Q: The target is an ArsR family transcriptional regulator from Ignavigranum ruoffiae: MQVVDLLKVLADDTRLRVLMLLRDQPLCVSQIQKILDLPQSTLSKHLAKLREAQLVKPQKDGKFVKYHLVHHYLVNVLLYDIYYEGKEEIFDQDRAAIVDFEDMLTACQECLAHEKTSSH

The starting design is an 89-residue minibinder: GIRVTKAELAEAILNNPAFKNMDPEDLRDTVDEFFEVMGLDDGNEPDGESPEEIVEFLPYMFRQFFDPDFLTEDVLEALRDILRRLLNQ

Predicted starting complex, target first:
Amino acid sequence: MQVVDLLKVLADDTRLRVLMLLRDQPLCVSQIQKILDLPQSTLSKHLAKLREAQLVKPQKDGKFVKYHLVHHYLVNVLLYDIYYEGKEEIFDQDRAAIVDFEDMLTACQECLAHEKTSSH
Amino acid sequence: GIRVTKAELAEAILNNPAFKNMDPEDLRDTVDEFFEVMGLDDGNEPDGESPEEIVEFLPYMFRQFFDPDFLTEDVLEALRDILRRLLNQ
């Protein structure tokens, strides 16, 4: 992948927020969706772009898919500098929302429970 | 082993009327991710998953990526039926 293509993938507010969250821990789609407050189809398209760029990796965790940040030296340096020099409040707000979801497993389990009771 | 390809599964889903209201690019992306998650790339056998576990995980993938309003019981059962049929070829 050419460096300019990598930079184009990083040049998006939503994708930067996803990457910043994943620096701290892996998250499932429903957890990321709740933190970012985005339509599911919008988030799915961003995650696909990040996966295709090999910046995130989905892994099965029981019945869930969790996204992991792929360690990439240039991207790690850029994310560090963006966070500490950019000083955008949204990144800290997103991280604080993770703490408010103390039971992150519960957020993922709600997705599975909905599958079995679609009529109610 | 399992010999379903990404192209076979994606084609089967795209040609099924249950999915006519879903974005084809989103469907292809979800199939690609399903193969990566399940370790099915290029027809490789998955580690430790039975065919039944693979069939049941496909609806879970769709629930994570598609609006629940599109994922009626008919759509979810169509996913299972498509994959069951392809695995039995």

Where do they meet?

A: Binder helices 2 and 3 cover a lysine-rich site spanning the target's helical residues V29, Q40, S44, K45, A48 and R51 and its strands and loop from K57 to Y67. The structures are computed, and every binding outcome is judged from them rather than measured.

Q: With the start as our reference, the first step makes two binder changes, E33D and Y60N. E33 salt-bridges target R51 and hydrogen-bonds to Y67; Y60 rests against target K63 and L112. Favourable or unfavourable?

A: Predicted to be unfavourable, with no reliable pose. The shorter side chains may fall short of their partners.

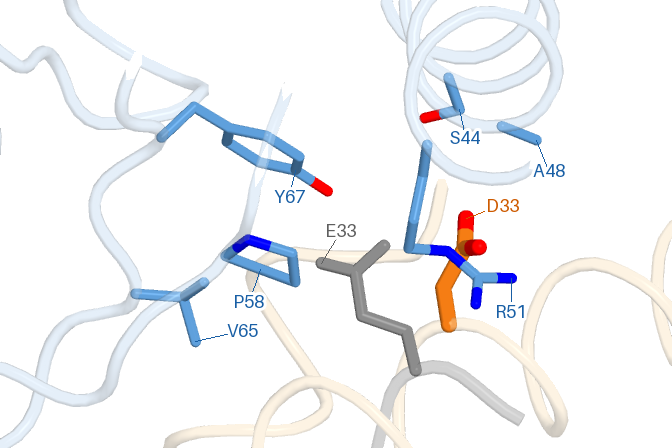
E33D laid onto the earlier pose near target R51, P58 and Y67, with the old side chain gray, the new orange and target residues blue. Dashes in these pictures mark polar contacts in a single prediction; some don't hold up in repeat predictions, and the text doesn't count them.

Q: Suppose D29E, F57M, F65I and P68V are introduced. D29 lies against target A48, F57 against K60, K63 and V65, F65 against V29, S44 and Y67, and P68 grazes Q40. What happens?

A: Binding would probably weaken. No convincing complex emerges; losing two aromatic rings could matter, but no change is isolated.

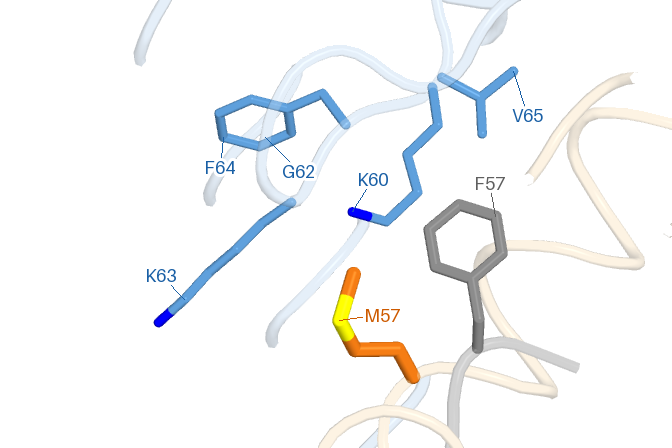
F57M beside target K60, K63 and V65.

Q: Keep or drop R63E with F65L? R63 salt-bridges target E115, and F65 covers target V29, S44 and Y67.

A: Keep it as the new reference; predicted binding improves greatly. E63 meets target L112, L65 sits against S44, and both retain their backbone hydrogen bonds, to Q40 and S44 respectively. Leucine may fit more easily, and glutamate may suit the basic surroundings.

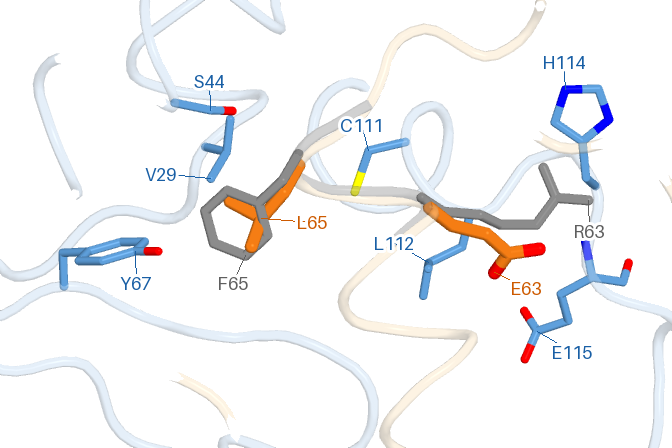
R63E and F65L with target V29, S44, L112 and E115.

Q: In helix 2, E33 pairs with target R51, and V37 contacts target P58, K60 and V65. Is E33Q with V37M a favourable change?

A: No, strongly unfavourable in the model. Q33 only brushes P58, M37 adds target Q59, and the binder shifts, losing its salt bridges to target K45. Methionine may be too long here.

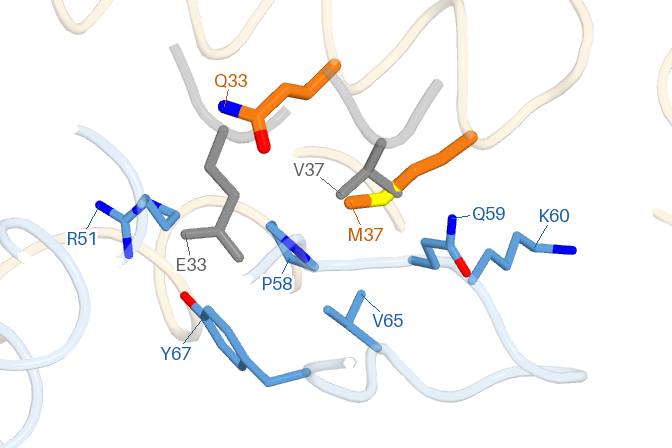
V37M and E33Q near target R51, P58, Q59 and K60.

Q: E36 salt-bridges target R51, and L65 lies on target S44. What is the expected affinity change for E36P with L65F?

A: A large decrease. The binder docks differently, with P36 lacking a stable contact and F65 against target H114. Proline removes the charge and probably disturbs helix 2.

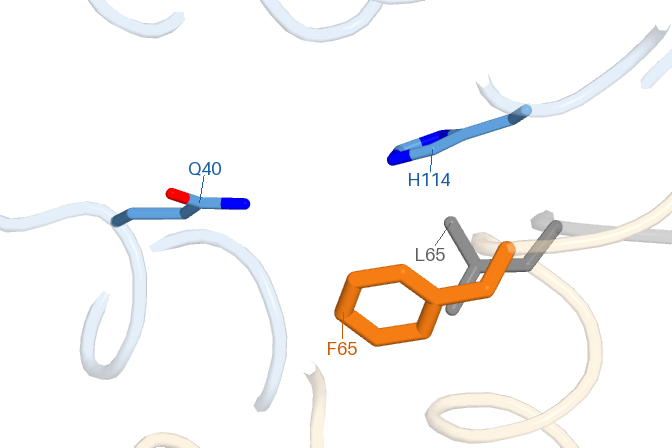
L65F with target Q40 and H114, the old binder laid onto the new pose.

Q: Do D32S, Y60D, L65N and D67P together do anything? The old residues graze target R51, contact K63, contact S44 and graze Q40, respectively.

A: Yes, they sharply weaken predicted binding. D60 still meets K63 and N65 hydrogen-bonds to S44, but binder E36 loses its salt bridge to R51. A polar residue at 65 may poorly replace leucine.

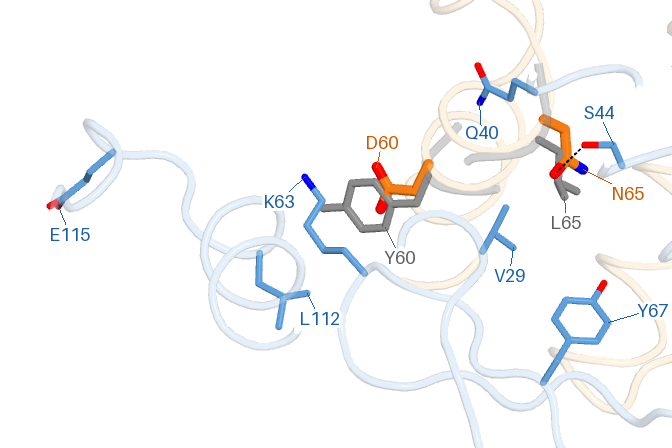
L65N and Y60D near target V29, S44 and K63.

Q: In helix 3, E63 touches target L112, and Q64 hydrogen-bonds to the backbone of target K63 and V65. Are E63Q and Q64E favourable or unfavourable?

A: Very unfavourable, by prediction. Q63 leaves L112, and E64 trades those bonds for one to target S30. Glutamine can both donate and accept hydrogen bonds, whereas glutamate only accepts, which may explain the loss.

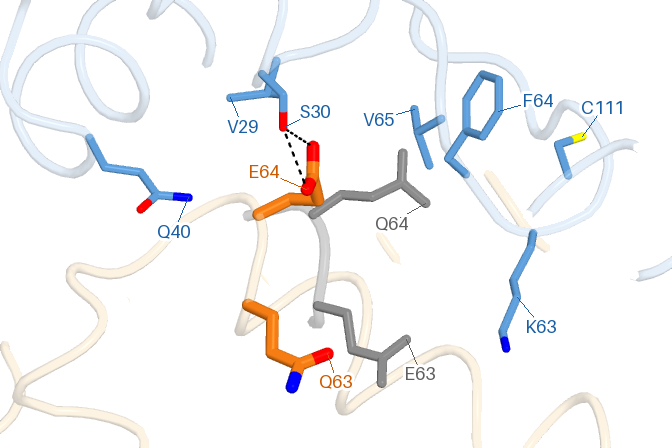
Q64E and E63Q with target S30, K63 and V65.

Q: Suppose D32E and E36D are introduced. D32 skims target R51, while E36 salt-bridges it and leans on P58. What happens?

A: Binding would probably weaken considerably. E32 still skims R51 and D36 keeps the salt bridge, but the P58 contact goes, as does binder D29's hydrogen bond to R51. Reach seems to matter alongside charge.

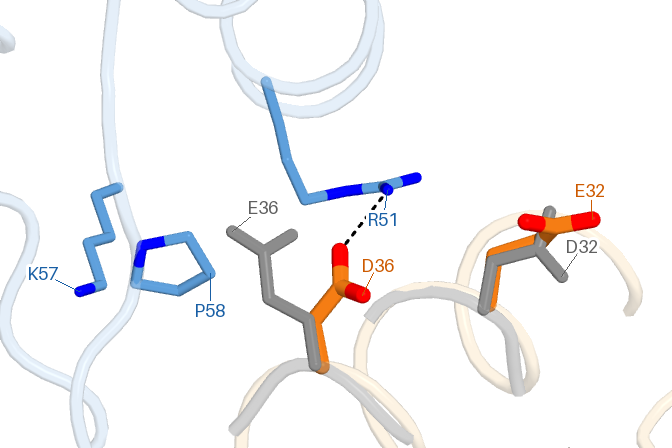
E36D and D32E near target R51, K57 and P58.

Q: Keep or drop E49D with L65M? Loop residue E49 grazes target K60, and L65 rests on target S44.

A: Drop it; predicted binding suffers badly. These mild substitutions leave no trustworthy pose, and the contacts don't explain why.

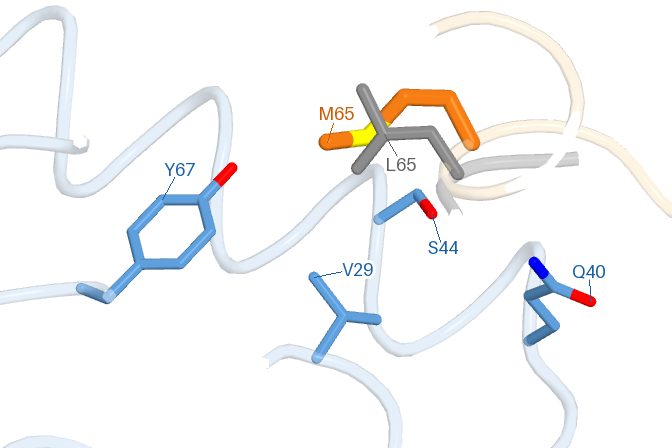
L65M near target V29, S44 and Y67.

Q: D32 and E36 again, both beside target R51. Is D32H with E36R favourable?

A: No, it is modelled as highly unfavourable, without a dependable pose. An arginine replacing R51's acidic partner probably repels it.

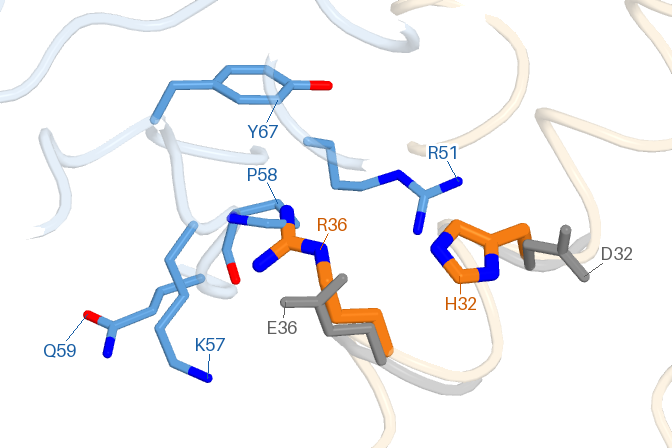
E36R and D32H laid onto the earlier pose near target R51, K57 and P58.

Q: What affinity change is expected for E33V, V37A, M38L and Y60D? E33 bonds to target R51 and Y67, V37 contacts P58, K60 and V65, M38 grazes K60, and Y60 lies on K63.

A: An increase, making this the reference. V33 nestles against R51 and P58, A37 forms a backbone-to-backbone hydrogen bond with K60, L38 presses on K60, and D60 only brushes K63 and K116. Binder D29 now salt-bridges R51. Smaller side chains may let helix 2 approach the strand, though the credit belongs to the set.

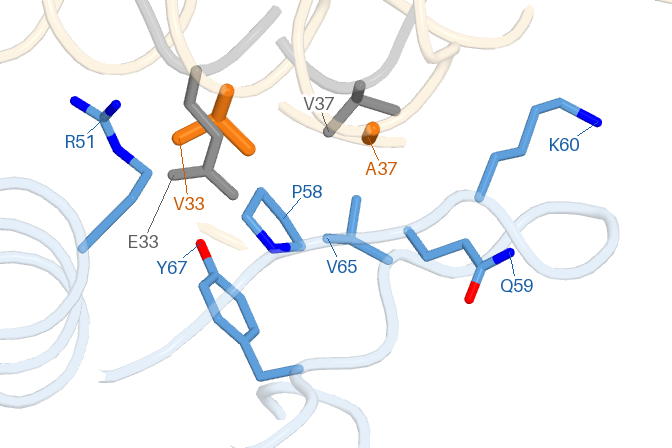
E33V and V37A with target R51, P58, Q59 and K60.

Q: A37 sits against target P58 and Q59 and bonds to K60, while D60 skims target K63. Does A37K with D60Q do anything?

A: Yes, predicted binding falls steeply, and no credible pose remains. Lysine probably brings both crowding and repulsion beside K60.

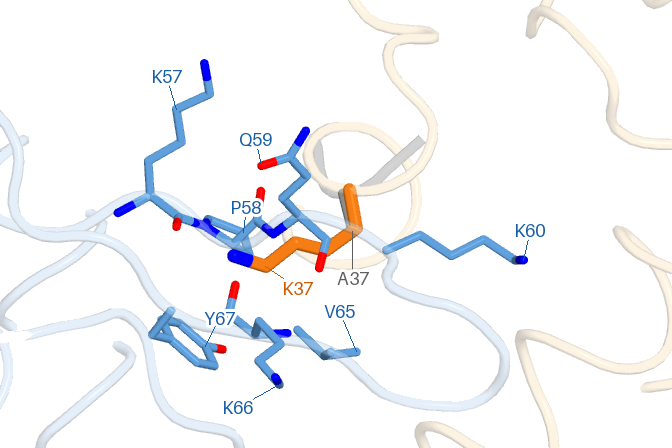
A37K laid onto the earlier pose near target P58, Q59 and K60.

Q: D32 now salt-bridges target R51, and M61 contacts target V65. Are D32G and M61V favourable or unfavourable?

A: Predicted to be favourable, so both are carried forward. G32 gives up the salt bridge, V61 stays on V65, and binder F66 gains a backbone hydrogen bond to target Q40. Compact valine may fit better, but the contacts offer no clear explanation.

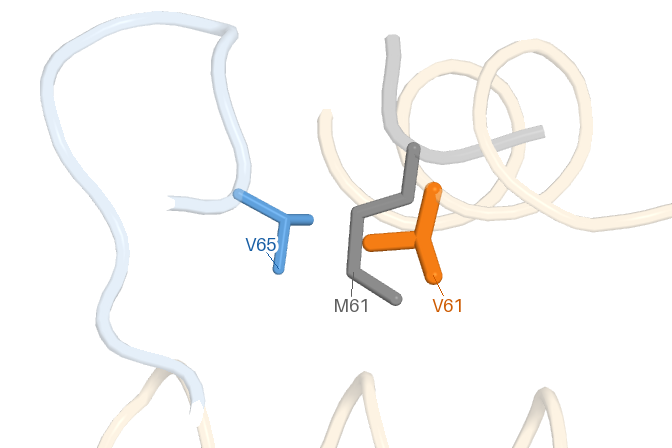
M61V beside target V65.

Q: Suppose L38Q and L65K are introduced. L38 lies on target K60, and L65 on target V29. What happens?

A: Binding would probably weaken. Q38 stays on K60, but K65 contacts target S44 instead of V29, and binder V61 leaves target V65. The hydrophobic patch probably accommodates lysine poorly.

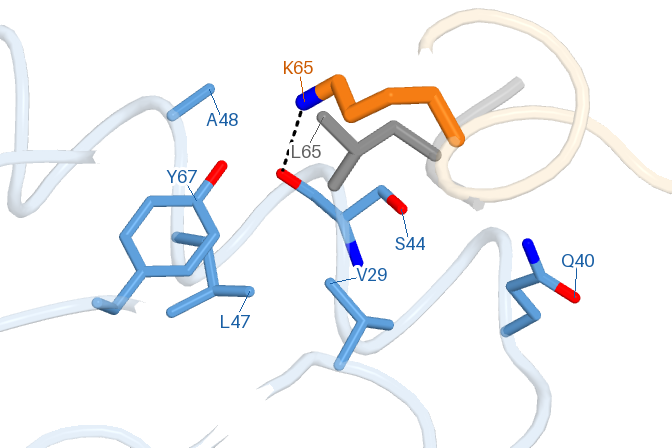
L65K near target V29, S44 and Y67.

Q: Keep or drop D26N, G32Y, E36R and F62Y? D26 and E36 salt-bridge target K45 and R51, while G32 and F62 just reach R51 and Q40.

A: Drop them; modelled binding suffers heavily, with no convincing pose. Removing two acids that face positive charges is a plausible cause.

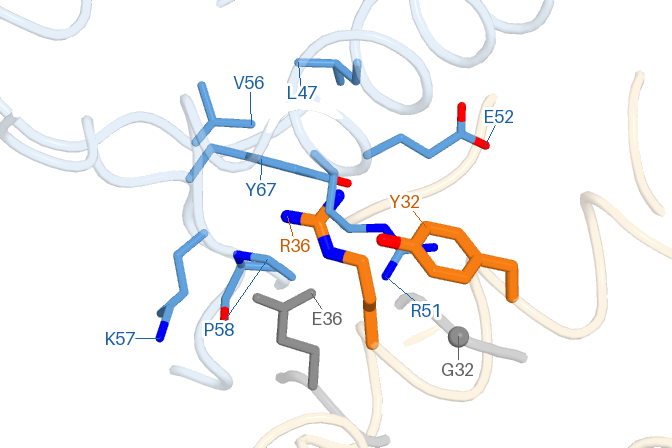
E36R and G32Y laid onto the earlier pose near target R51, E52 and K57.

Q: G32 grazes target R51, and A37 tucks against target P58, Q59 and K60. Is G32Y with A37Y favourable?

A: No, it is predicted to be much worse. Y32 meets R51 and Y37 meets K60, but the binder moves, losing the backbone bond to K60 and the salt bridges from D26 and E36. The rings probably push helix 2 away.

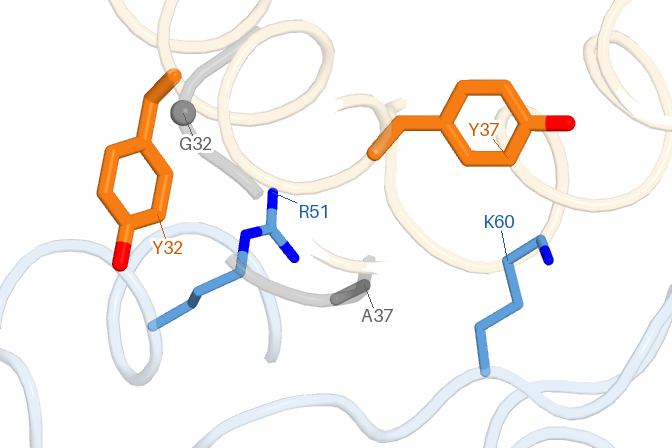
A37Y and G32Y with target R51 and K60, the old binder laid onto the new pose.

Q: Loop residues M22 and D67 have no lasting target contacts. What is the expected affinity change for M22F with D67P?

A: None to speak of, so the reference stands. F22 stays clear of the target, and P67 touches target S41, apparently too peripherally to matter.

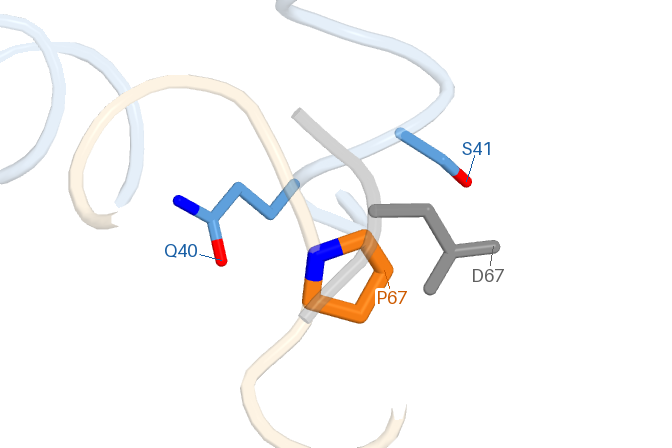
D67P beside target Q40 and S41.

Q: V33 contacts target R51, P58 and V65, and F62 skims target Q40. Does V33E with F62W do anything?

A: Yes, it greatly weakens predicted binding, leaving no reliable pose. Glutamate worked at 33 earlier, but may no longer fit beside A37, or tryptophan may be too bulky.

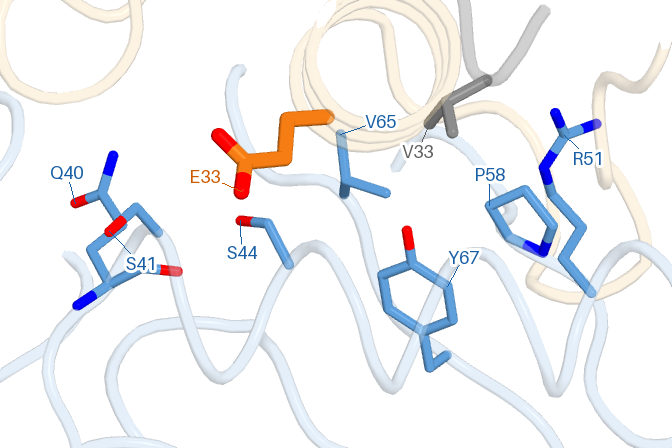
V33E laid onto the earlier pose near target R51, P58 and V65.

Q: Are G32D, E36Q, L65Y and F66H favourable or unfavourable? G32 grazes target R51, E36 salt-bridges it, L65 contacts V29, and F66's backbone bonds to Q40.

A: Strongly unfavourable in the prediction, with no trustworthy complex. Aspartate at 32 was tolerated before, so the neutralised 36 or the larger 65 are likelier suspects.

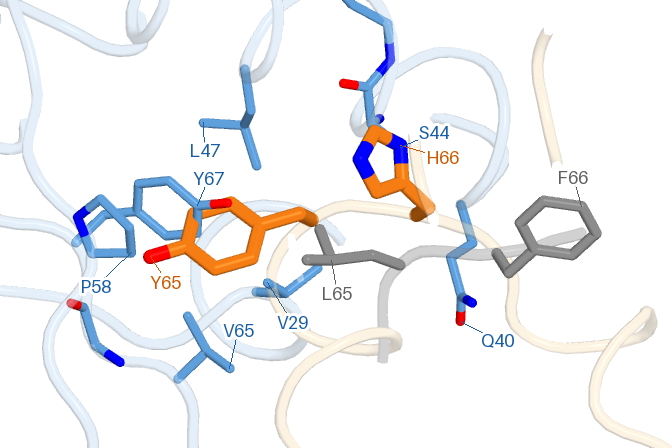
L65Y and F66H laid onto the earlier pose near target V29, Q40 and S44.

Q: Which design is best overall?

A: The one carrying D32G, E33V, V37A, M38L, Y60D, M61V, R63E and F65L. Its interface is confidently modelled, and its predicted binding is far better than the start's.

Its sequence: GIRVTKAELAEAILNNPAFKNMDPEDLRDTVGVFFEALGLDDGNEPDGESPEEIVEFLPDVFEQLFDPDFLTEDVLEALRDILRRLLNQ

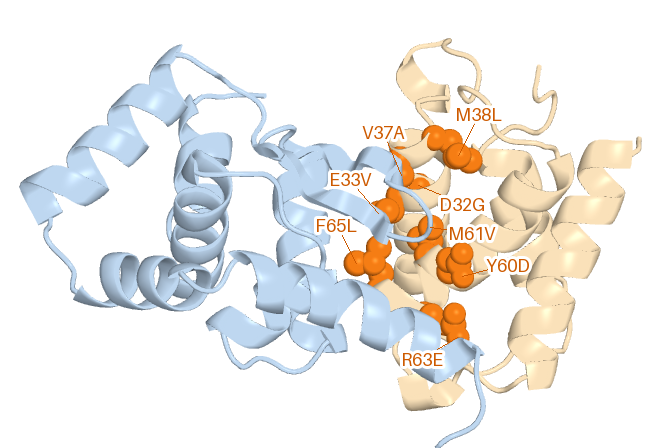
The final complex, with the target pale blue, the binder pale orange and side chains that differ from the start as orange spheres.

Q: What does this target want from a binder?

A: The predictions favor acids facing its positive charges: binder D26 at target K45, E36 at R51, D42 at K57 and E49 at K60. Between them, they favor compact nonpolar residues on helix 2, with V33 against target P58 and A37 close enough to bond to K60's backbone.

On helix 3, they favor hydrophobic F57 and V61 over target V65, glutamine at 64 for the target strand's backbone, and leucine at 65 beside target V29 and S44. Backbone hydrogen bonds from binder residues 63 to 66 hold target Q40 and S44.

They argue against long or bulky residues at 37, replacing E36 or Q64, and aromatic or polar residues at 65. Since the changes always came in groups, each single-position preference remains an inference.